The target was mitochondrial fission process protein 1 from Perkinsus olseni, possibly a single domain of it: MFFHLGNKQDDSPIDLYRDTPVRLLGYANELGESFKYLITRPAYLTTYGVAIAYVFADTFDKTERAERRQQWKVALDTLGWQMLASVAVPGLVINRVVWATRKVMQQRQLTNKLLPTYLGLACIPLIVTPIDRTIDWFFDGTIRKQRDWPKSEPH

Its site was a mostly helical, hydrophobic surface with charged edges. The starting design was a 69-residue minibinder that met it with two helices: DDDDAEEAEQLLMRATIPAIQIDSTRVLIDGLRNGTSPRDTLLAMLRVIFRRLNEAQAAMDAADAAADN

Computed backbone of the complex, before any changes:
């Protein structure tokens, strides 16, 4: 799905899955982990389903837009990007934040069981852009440097 | 104890995403090699997602049963 808000020129597309708040659906499983003990098991599993569906939607959106002979390259680029930017790196960062919060609480004898949850959630808006830019930088310097690597084209 | 069971469950659940993505990449590549039906590829990937989430549910149920001992 593609939408040009306010644009009369098709040379400046907005990427729905990466440039809008839809991007935050890729963090749904981390939200589920943060609230794991406050929500039902079906709701918890649904947060993982949402994250997986988001990655899948981003992959199909980019692959569908690509030229047929280059669709496999676009699919691999998108899946690789999403595995790093939505799963591995955010999971590691949030896990370390929660651990550090619990360690500080032990040293200060704080017993608020919700504080690690709130700090984990607060990290998401702060880390999504730096992580995405870092992964884009890495891909731009490696896989995407190839002359025939697919370009993003508006549709 | 509770910390060990919680840690194992969190690792299992986070691992479902890479596991599904690896399976999905294989299905996508096979689909491209054998044909050009993104819809058939989508359905195969959805079956992988459903299967993996059911396995995760069963693993959590088994962990709960062990913790009740």
């Amino acid at each position: 799905m593609f939408f040009h808000l306010g644009n009369k020129q098709d040379d400046s597309p907005i990427d729905l899955y990466r440039d809008t708040p839809v991007r935050l659906l890729g963090y749904a499983n981390e939200l589920g982990e943060s609230f794991k003990y406050l929500i039902t098991r079906p709701a918890y599993l649904t947060t993982y389903g949402v994250a997986i569906a988001y990655v899948f939607a981003d992959t199909f959106d980019k692959t569908e837009r690509a030229e047929r002979r280059q669709q496999w390259k676009v699919a691999l680029d998108t899946l690789g990007w999403q595995m790093l930017a939505s799963v591995a790196v955010p999971g590691l960062v949030i896990n370390r934040v929660v651990w550090a919060t619990r360690k500080v609480m032990q040293q200060r004898q704080l017993t608020n069981k919700l504080l690690p949850t709130y700090l984990g959630l607060a990290c998401i808006p702060l880390i999504v852009t730096p992580i995405d830019r870092t992964i884009d930088w890495f891909f731009d310097g490696t896989i995407r440097k190839q002359r025939d690597w697919p370009k993003s084209e508006p549709h | 104890d509770d910390d060990d069971a919680e840690e194992a469950e969190q690792l299992l659940m986070r691992a479902t995403i890479p596991a599904i993505q690896i399976d999905s990449t294989r299905v996508l590549i096979d689909g491209l090699r054998n044909g050009t039906s993104p819809r058939d590829t989508l359905l195969a990937m959805l079956r992988v997602i459903f299967r993996r989430l059911n396995e995760a549910q069963a693993a959590m149920d088994a962990a709960d049963a062990a913790a009740d001992n």

Binder Met13, Ile17 and Met45 covered target side chains including Tyr48, Ile52 and Phe56, while binder Asp61 and Asp64 paired with target Arg41. All structures here were computed, and every verdict on binding comes from a predicted interface rather than a measurement. Each variant carried swaps in the binder and was built on the best design so far, the template.

## Variant 1

Predicted binding with Ile49Val + Leu53Gln held, and the starting design remained the template. Binder Ile49 had rested on target Ile52, while neither new residue made a lasting contact. That isoleucine contact apparently contributed little.

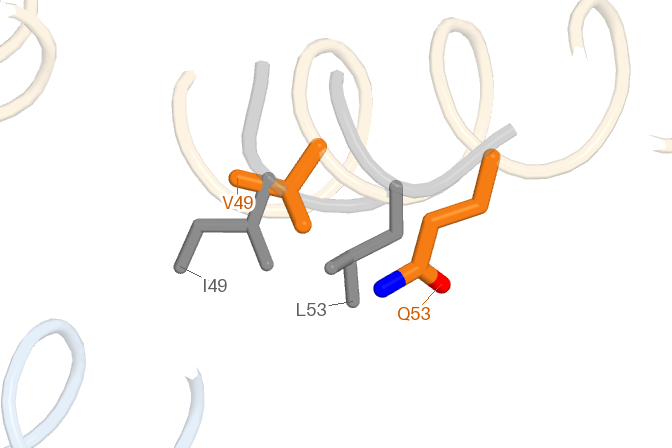
Ile49Val + Leu53Gln, old binder overlaid on the new pose, with old side chains gray, new ones orange and no target residue (otherwise blue) close enough to draw. Dashes in these pictures mark polar contacts in a single prediction; the text counts only contacts that most of the models share.

## Variant 2

In the presence of Gln21Arg + Ile49Arg, modelled binding appeared unaffected. Position 21 gave up target Val55, Leu79 and Met83, while binder Arg49 lay against target Ile52 and Phe56. The binder shifted and reached target Trp72 and Leu76, perhaps offsetting the losses.

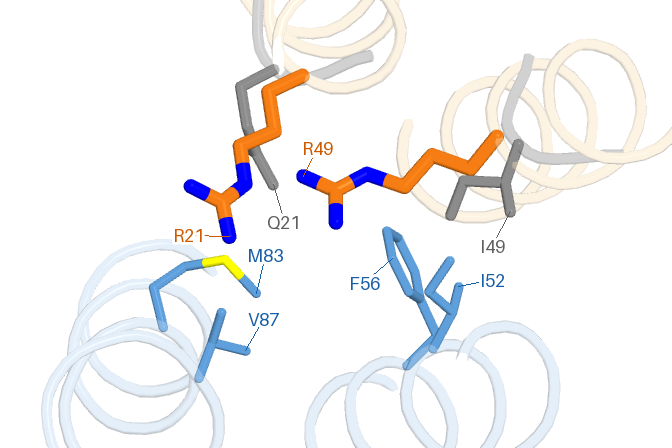
Gln21Arg + Ile49Arg near target Ile52, Phe56, Met83 and Val87, old binder overlaid on the new pose.

## Variant 3

Following Leu42Asp + Asp61Ser, the binder was predicted to bind less tightly. No reliable pose emerged to explain it. Serine could not keep the salt bridge to target Arg41, and aspartate put a charge near hydrophobic surface, so either swap could have hurt.

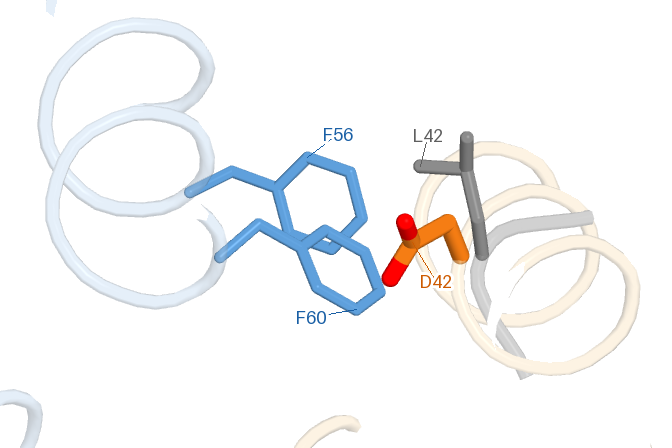
Leu42Asp laid onto the earlier pose, beside target Phe56 and Phe60.

## Variant 4

Predicted binding with Pro38Lys + Ile49Met improved greatly, making this the template. Where proline had grazed target Phe60, lysine lay against the ring and formed a salt bridge with target Glu64, using both its hydrocarbon stem and its charged tip. The longer, flexible methionine spread from target Ile52 to Gly49 and Phe56. Neighboring binder residues also gained contacts with the two phenylalanines, suggesting a better seated second helix.

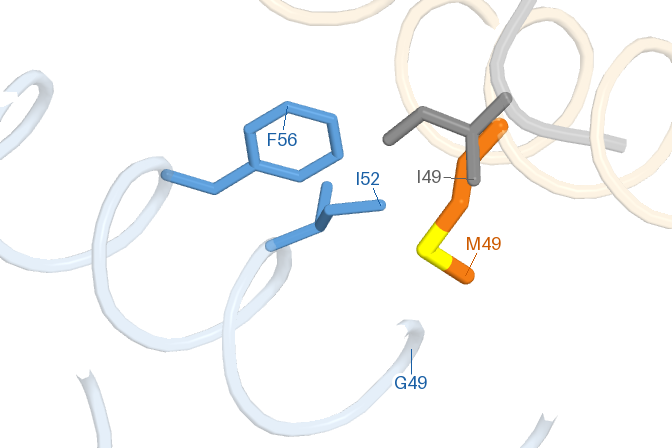
Ile49Met with target Gly49, Ile52 and Phe56.

## Variant 5

With Leu28Met + Met60Phe present, modelled binding appeared diminished. Binder Met28 kept leucine's contacts and added target Thr63. The new phenylalanine, however, lost methionine's hold on target Arg41, Tyr44 and Leu45, perhaps because a rigid ring could not follow that surface.

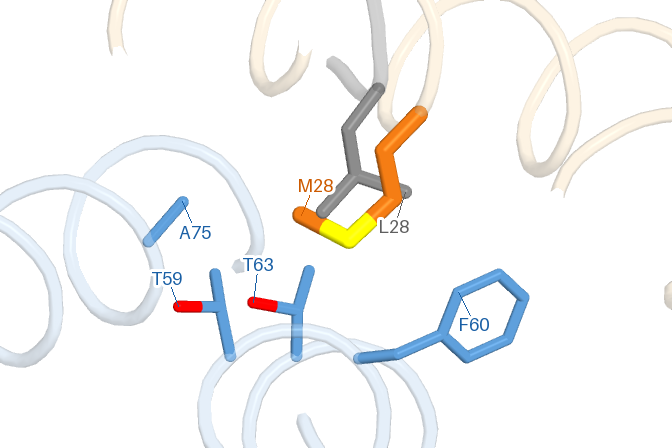
Leu28Met with target Thr59, Phe60, Thr63 and Ala75.

## Variant 6

After Leu28Tyr + Leu53Lys, the binder was expected to bind less tightly. Tyrosine kept target Phe60 but lost Thr59, while lysine settled on target Leu45. The binder's first helix also lost contacts with target Glu30, Ile52 and Val55, possibly displaced by the larger ring.

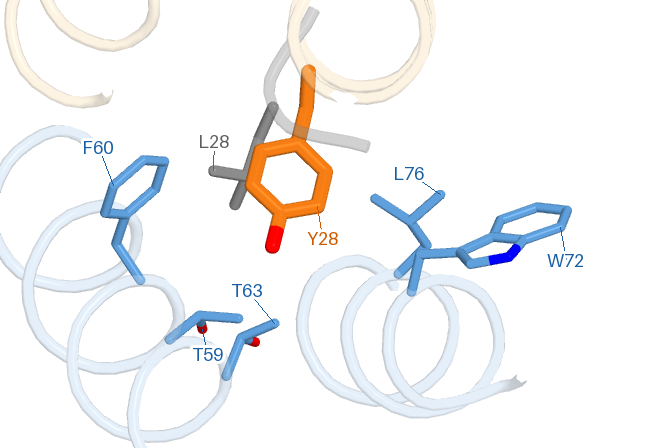
Leu28Tyr with target Thr59, Phe60, Thr63, Trp72 and Leu76.

## Variant 7

Predicted binding with Pro18Tyr + Met45Tyr worsened sharply. Binder Tyr18 added target Val87 to its Met83 contact. Binder Tyr45 hydrogen-bonded to the backbone of target Ile52 and Ala53 but no longer spanned Phe56 and Phe60 as methionine had. The new bonds may have been poor compensation for that packing.

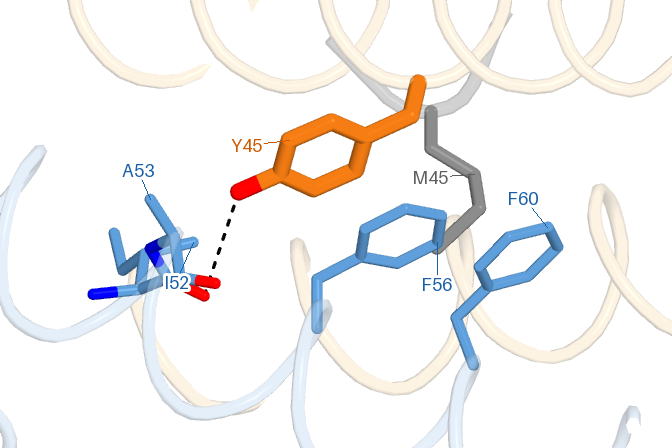
Met45Tyr with target Ile52, Ala53, Phe56 and Phe60.

## Variant 8

In the presence of Ser24Met + Asp64Gln, computed binding appeared greatly diminished. Neutral glutamine lost the salt bridge to target Arg41. Methionine added target Ile52 to serine's Phe56 contact, but binder Thr41, Leu42 and Met45 all left target Phe60, as though the extra bulk had wedged them away.

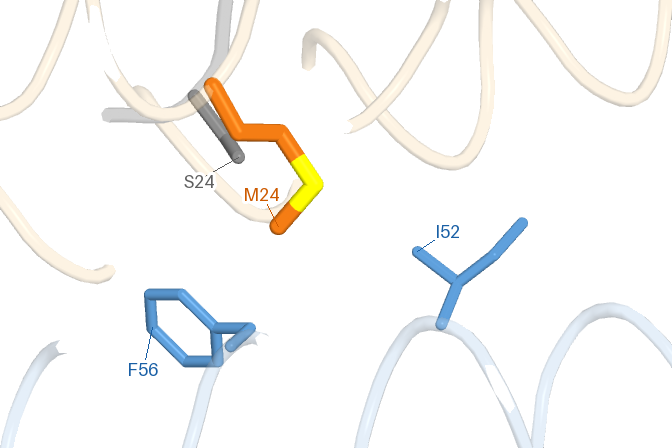
Ser24Met with target Ile52 and Phe56.

## Variant 9

Following Gln10Arg + Ile29Arg, the binder was predicted to bind about as tightly as the template. Glutamine had touched target Glu33, and isoleucine target Trp72 and Ala75, but neither arginine found a stable partner. The binder adopted a different pose, so these local losses do not explain the result.

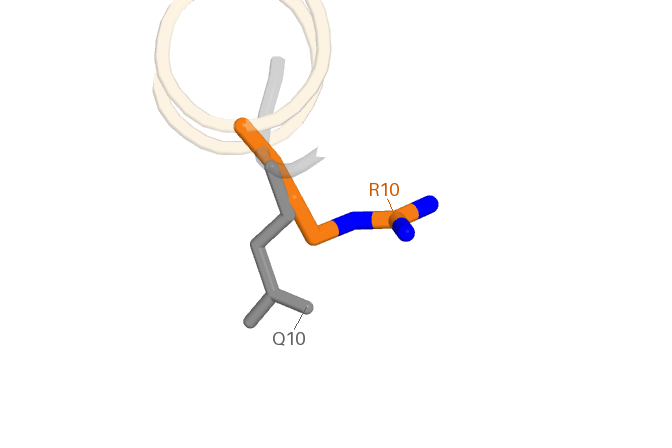
Gln10Arg, old binder overlaid on the new pose, with no target residue close enough to draw.

## Variant 10

Predicted binding with Gln10Glu + Gln21Leu improved, and both swaps entered the template. Binder Gln21 had hydrogen-bonded to the backbone of target Ile52 and touched Val55, Phe56 and Met83; leucine kept only Met83. Binder Glu10 sat near the like charge of target Glu33. The contacts hardly explain the gain, though leucine may be cheaper to bury than a polar amide.

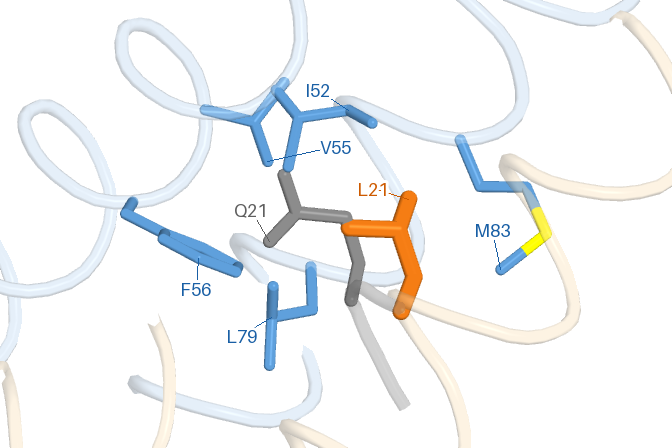
Gln21Leu with target Ile52, Val55, Phe56, Leu79 and Met83.

## Variant 11

With Glu6Asp + Met49Arg present, modelled binding appeared much weaker, and the pose was uncertain. Binder Glu6 had only brushed target Lys36, whereas binder Met49 had covered target Gly49 and Ile52. Since arginine had earlier been tolerated in place of isoleucine, losing methionine's fit may have mattered more than adding charge.

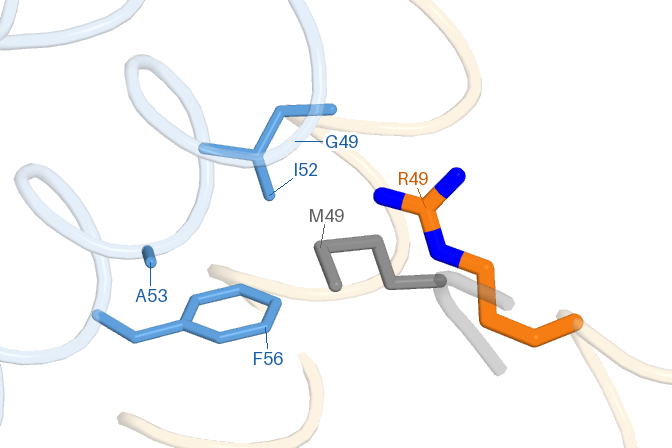
Met49Arg laid onto the earlier pose, beside target Gly49, Ile52, Ala53 and Phe56.

## Variant 12

After Glu9Asp + Arg14Tyr, the binder was expected to bind about as tightly as the template. The shorter acid kept its salt bridge to target Arg41 but lost Lys36, and position 14 traded a bridge to target Glu30 for packing against Leu92. New bridges to target Arg96 and Arg102 may have balanced the losses.

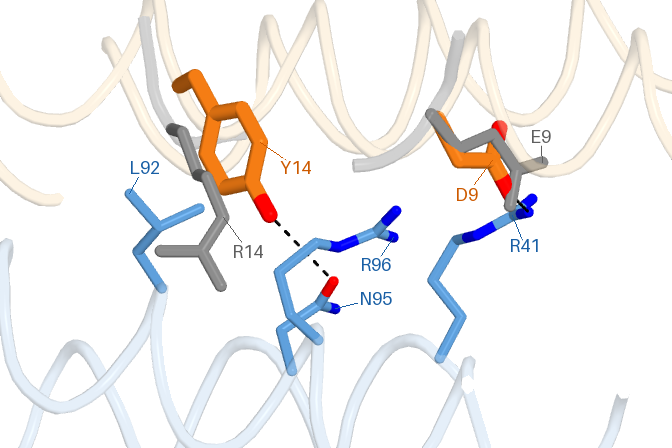
Glu9Asp + Arg14Tyr near target Arg41, Leu92, Asn95 and Arg96, old binder overlaid on the new pose.

## Variant 13

Predicted binding with Ile20Trp + Met60Gln worsened greatly. In a different pose, position 20 moved from target Ile52 to Met83, and position 60 left target Arg41, Tyr44 and Leu45 for Arg96. Tryptophan's bulk, glutamine's polarity or both may have upset the original fit.

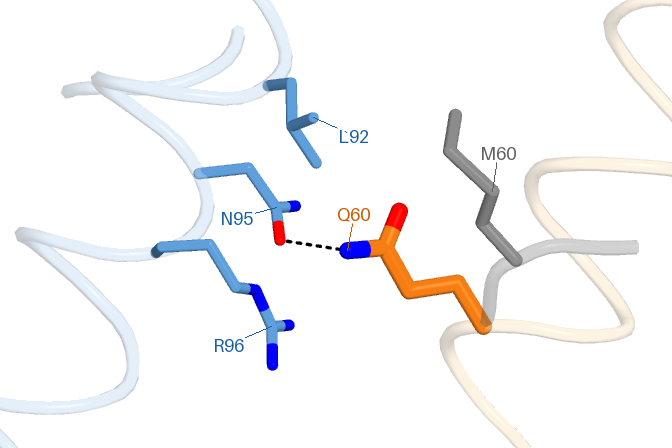
Met60Gln near target Leu92, Asn95 and Arg96, old binder overlaid on the new pose.

## Variant 14

In the presence of Glu9Asp + Glu10Arg, computed binding appeared diminished. Binder Asp9 retained the bridges to target Lys36 and Arg41, and arginine turned the repulsion with target Glu33 into a salt bridge. However, binder Ile17 left target Ile52 and binder Met60 left target Leu45, which may have outweighed the better charge match.

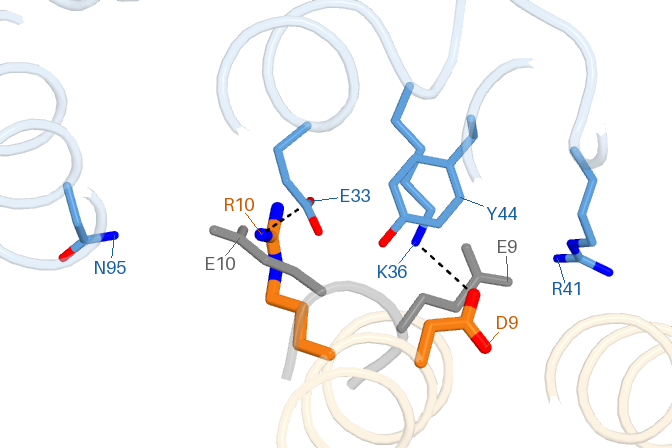
Glu9Asp + Glu10Arg with target Glu33, Lys36, Arg41, Tyr44 and Asn95.

## Variant 15

Following Lys38Arg + Met49Ser, the binder was predicted to bind far less tightly. Arginine preserved the bridge to target Glu64 and also touched Phe60. The small, polar serine only skimmed target Ile52 and Phe56, making the loss of methionine's packing the likelier cause.

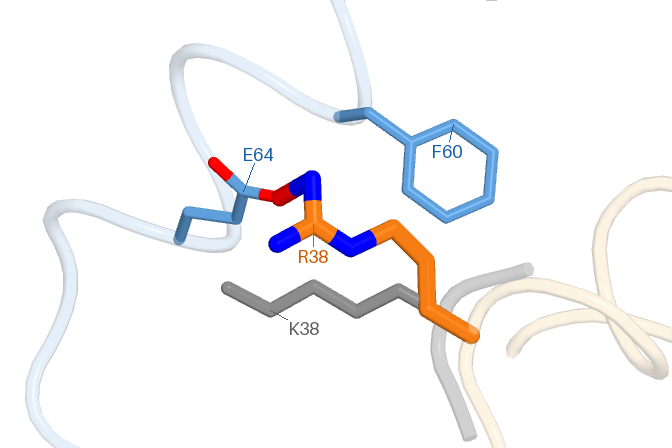
Lys38Arg with target Phe60 and Glu64.

## Variant 16

Predicted binding with Lys38Pro + Met49Ile fell steeply. Restoring these starting residues removed the bridge to target Glu64 and the contact with target Gly49, and the pose shifted. This supported the value of the lysine and methionine together, without separating their contributions.

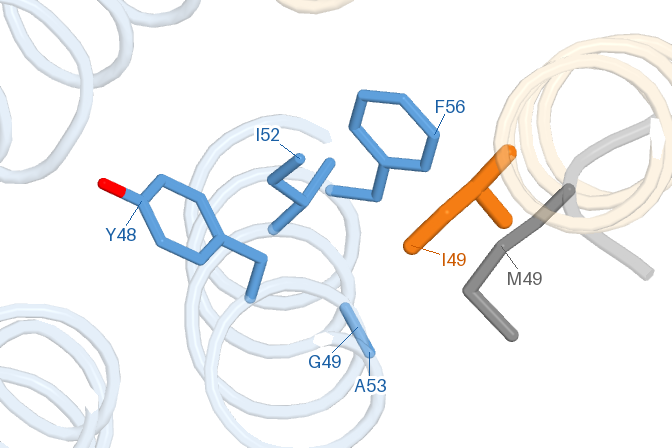
Met49Ile with target Tyr48, Gly49, Ile52, Ala53 and Phe56.

## Variant 17

With Glu6Phe + Leu21Ile present, modelled binding appeared unaffected. Where glutamate had grazed target Lys36, phenylalanine lay against both Lys36 and Tyr37, and isoleucine reached target Leu79 as well as Met83. Binder Leu42 lost target Phe56, perhaps cancelling those gains, and the template stood.

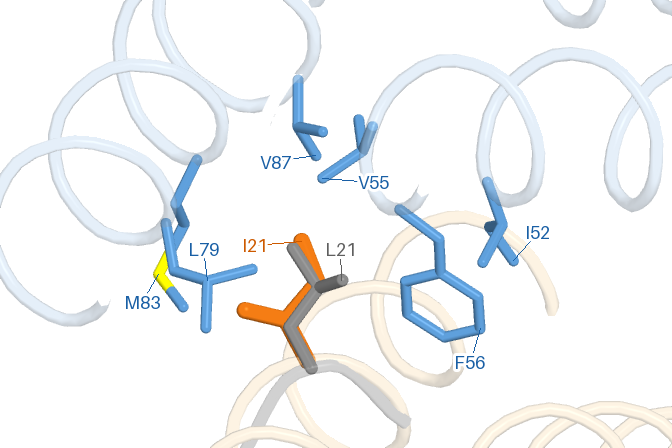
Leu21Ile amid target residues including Leu79 and Met83.

## Variant 18

After Glu10His + Ile20Leu, the binder was predicted to bind more tightly and became the template. Histidine removed the repulsion with target Glu33, hydrogen-bonded to target Asn95 and leaned on Arg96, while leucine kept target Ile52. Binder Asp3 and Glu6 gained bridges to the target's basic Arg102 and Lys103 patch. These polar gains may explain the improvement, though neither swap was tested alone.

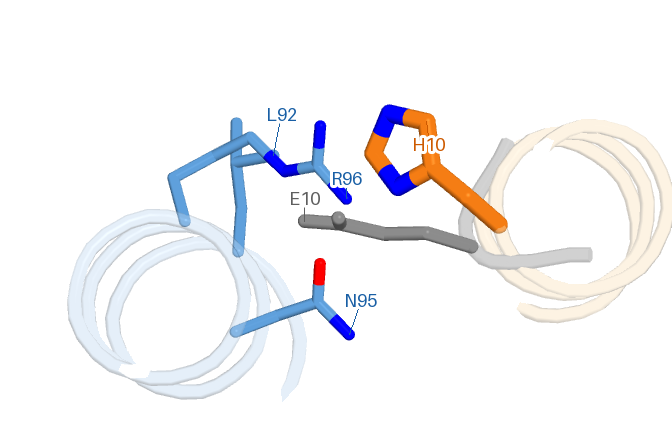
Glu10His near target Leu92, Asn95 and Arg96, old binder overlaid on the new pose.

## Variant 19

Predicted binding with Leu21Phe + Met45Tyr worsened. Phenylalanine added target Gly80 to leucine's contacts, but tyrosine again abandoned target Phe60 for Ile52, and binder Leu42 and Leu46 lost their aromatic partners. The echo of variant 7 suggests that tyrosine fitted position 45 poorly.

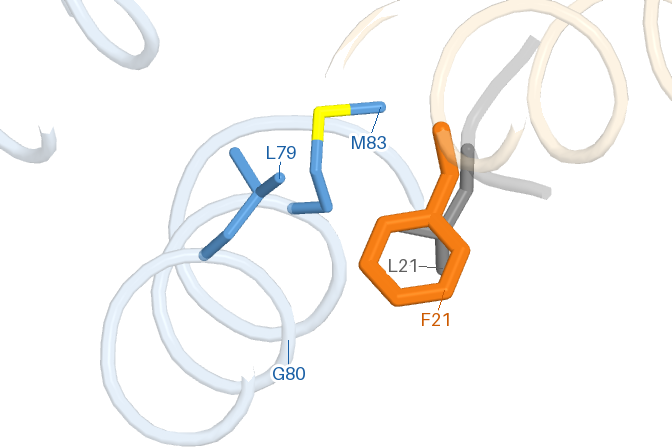
Leu21Phe with target Leu79, Gly80 and Met83.

## The final design

Variant 18 was the best overall, with predicted binding far better than the start. It carried Gln10His + Ile20Leu + Gln21Leu + Pro38Lys + Ile49Met: DDDDAEEAEHLLMRATIPALLIDSTRVLIDGLRNGTSKRDTLLAMLRVMFRRLNEAQAAMDAADAAADN

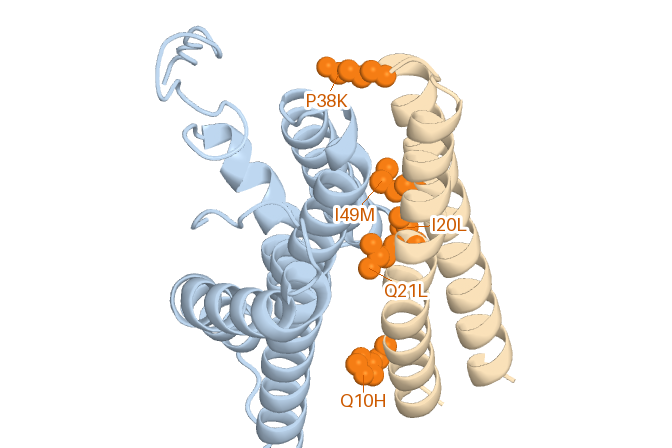
The final complex, target pale blue and binder pale orange, with side chains that differ from the start as orange spheres.

The predictions favored aliphatic and flexible side chains over the target's hydrophobic center. Binder Met49 covered target Gly49, Ile52 and Phe56, and binder Met45 spanned target Phe56 and Phe60. Leucines at binder positions 20, 21 and 28 extended this core, while binder Met13, Ile17 and Met60 covered the region around target Leu45 and Tyr48.

At the edges, they favored a long basic residue at binder position 38 for target Glu64, histidine at 10 for target Asn95, acids at 9, 61 and 64 for target Arg41, and acids at 3 and 6 for target Lys103.

Because swaps came in pairs, the warnings are inferences. The predictions disfavored aromatic rings at binder positions 20, 28, 45 and 60, extra bulk at 24, an acid at 42, and each tested replacement of Met49. An added hydrogen bond or salt bridge was no guarantee of better predicted binding when hydrophobic packing was lost with it.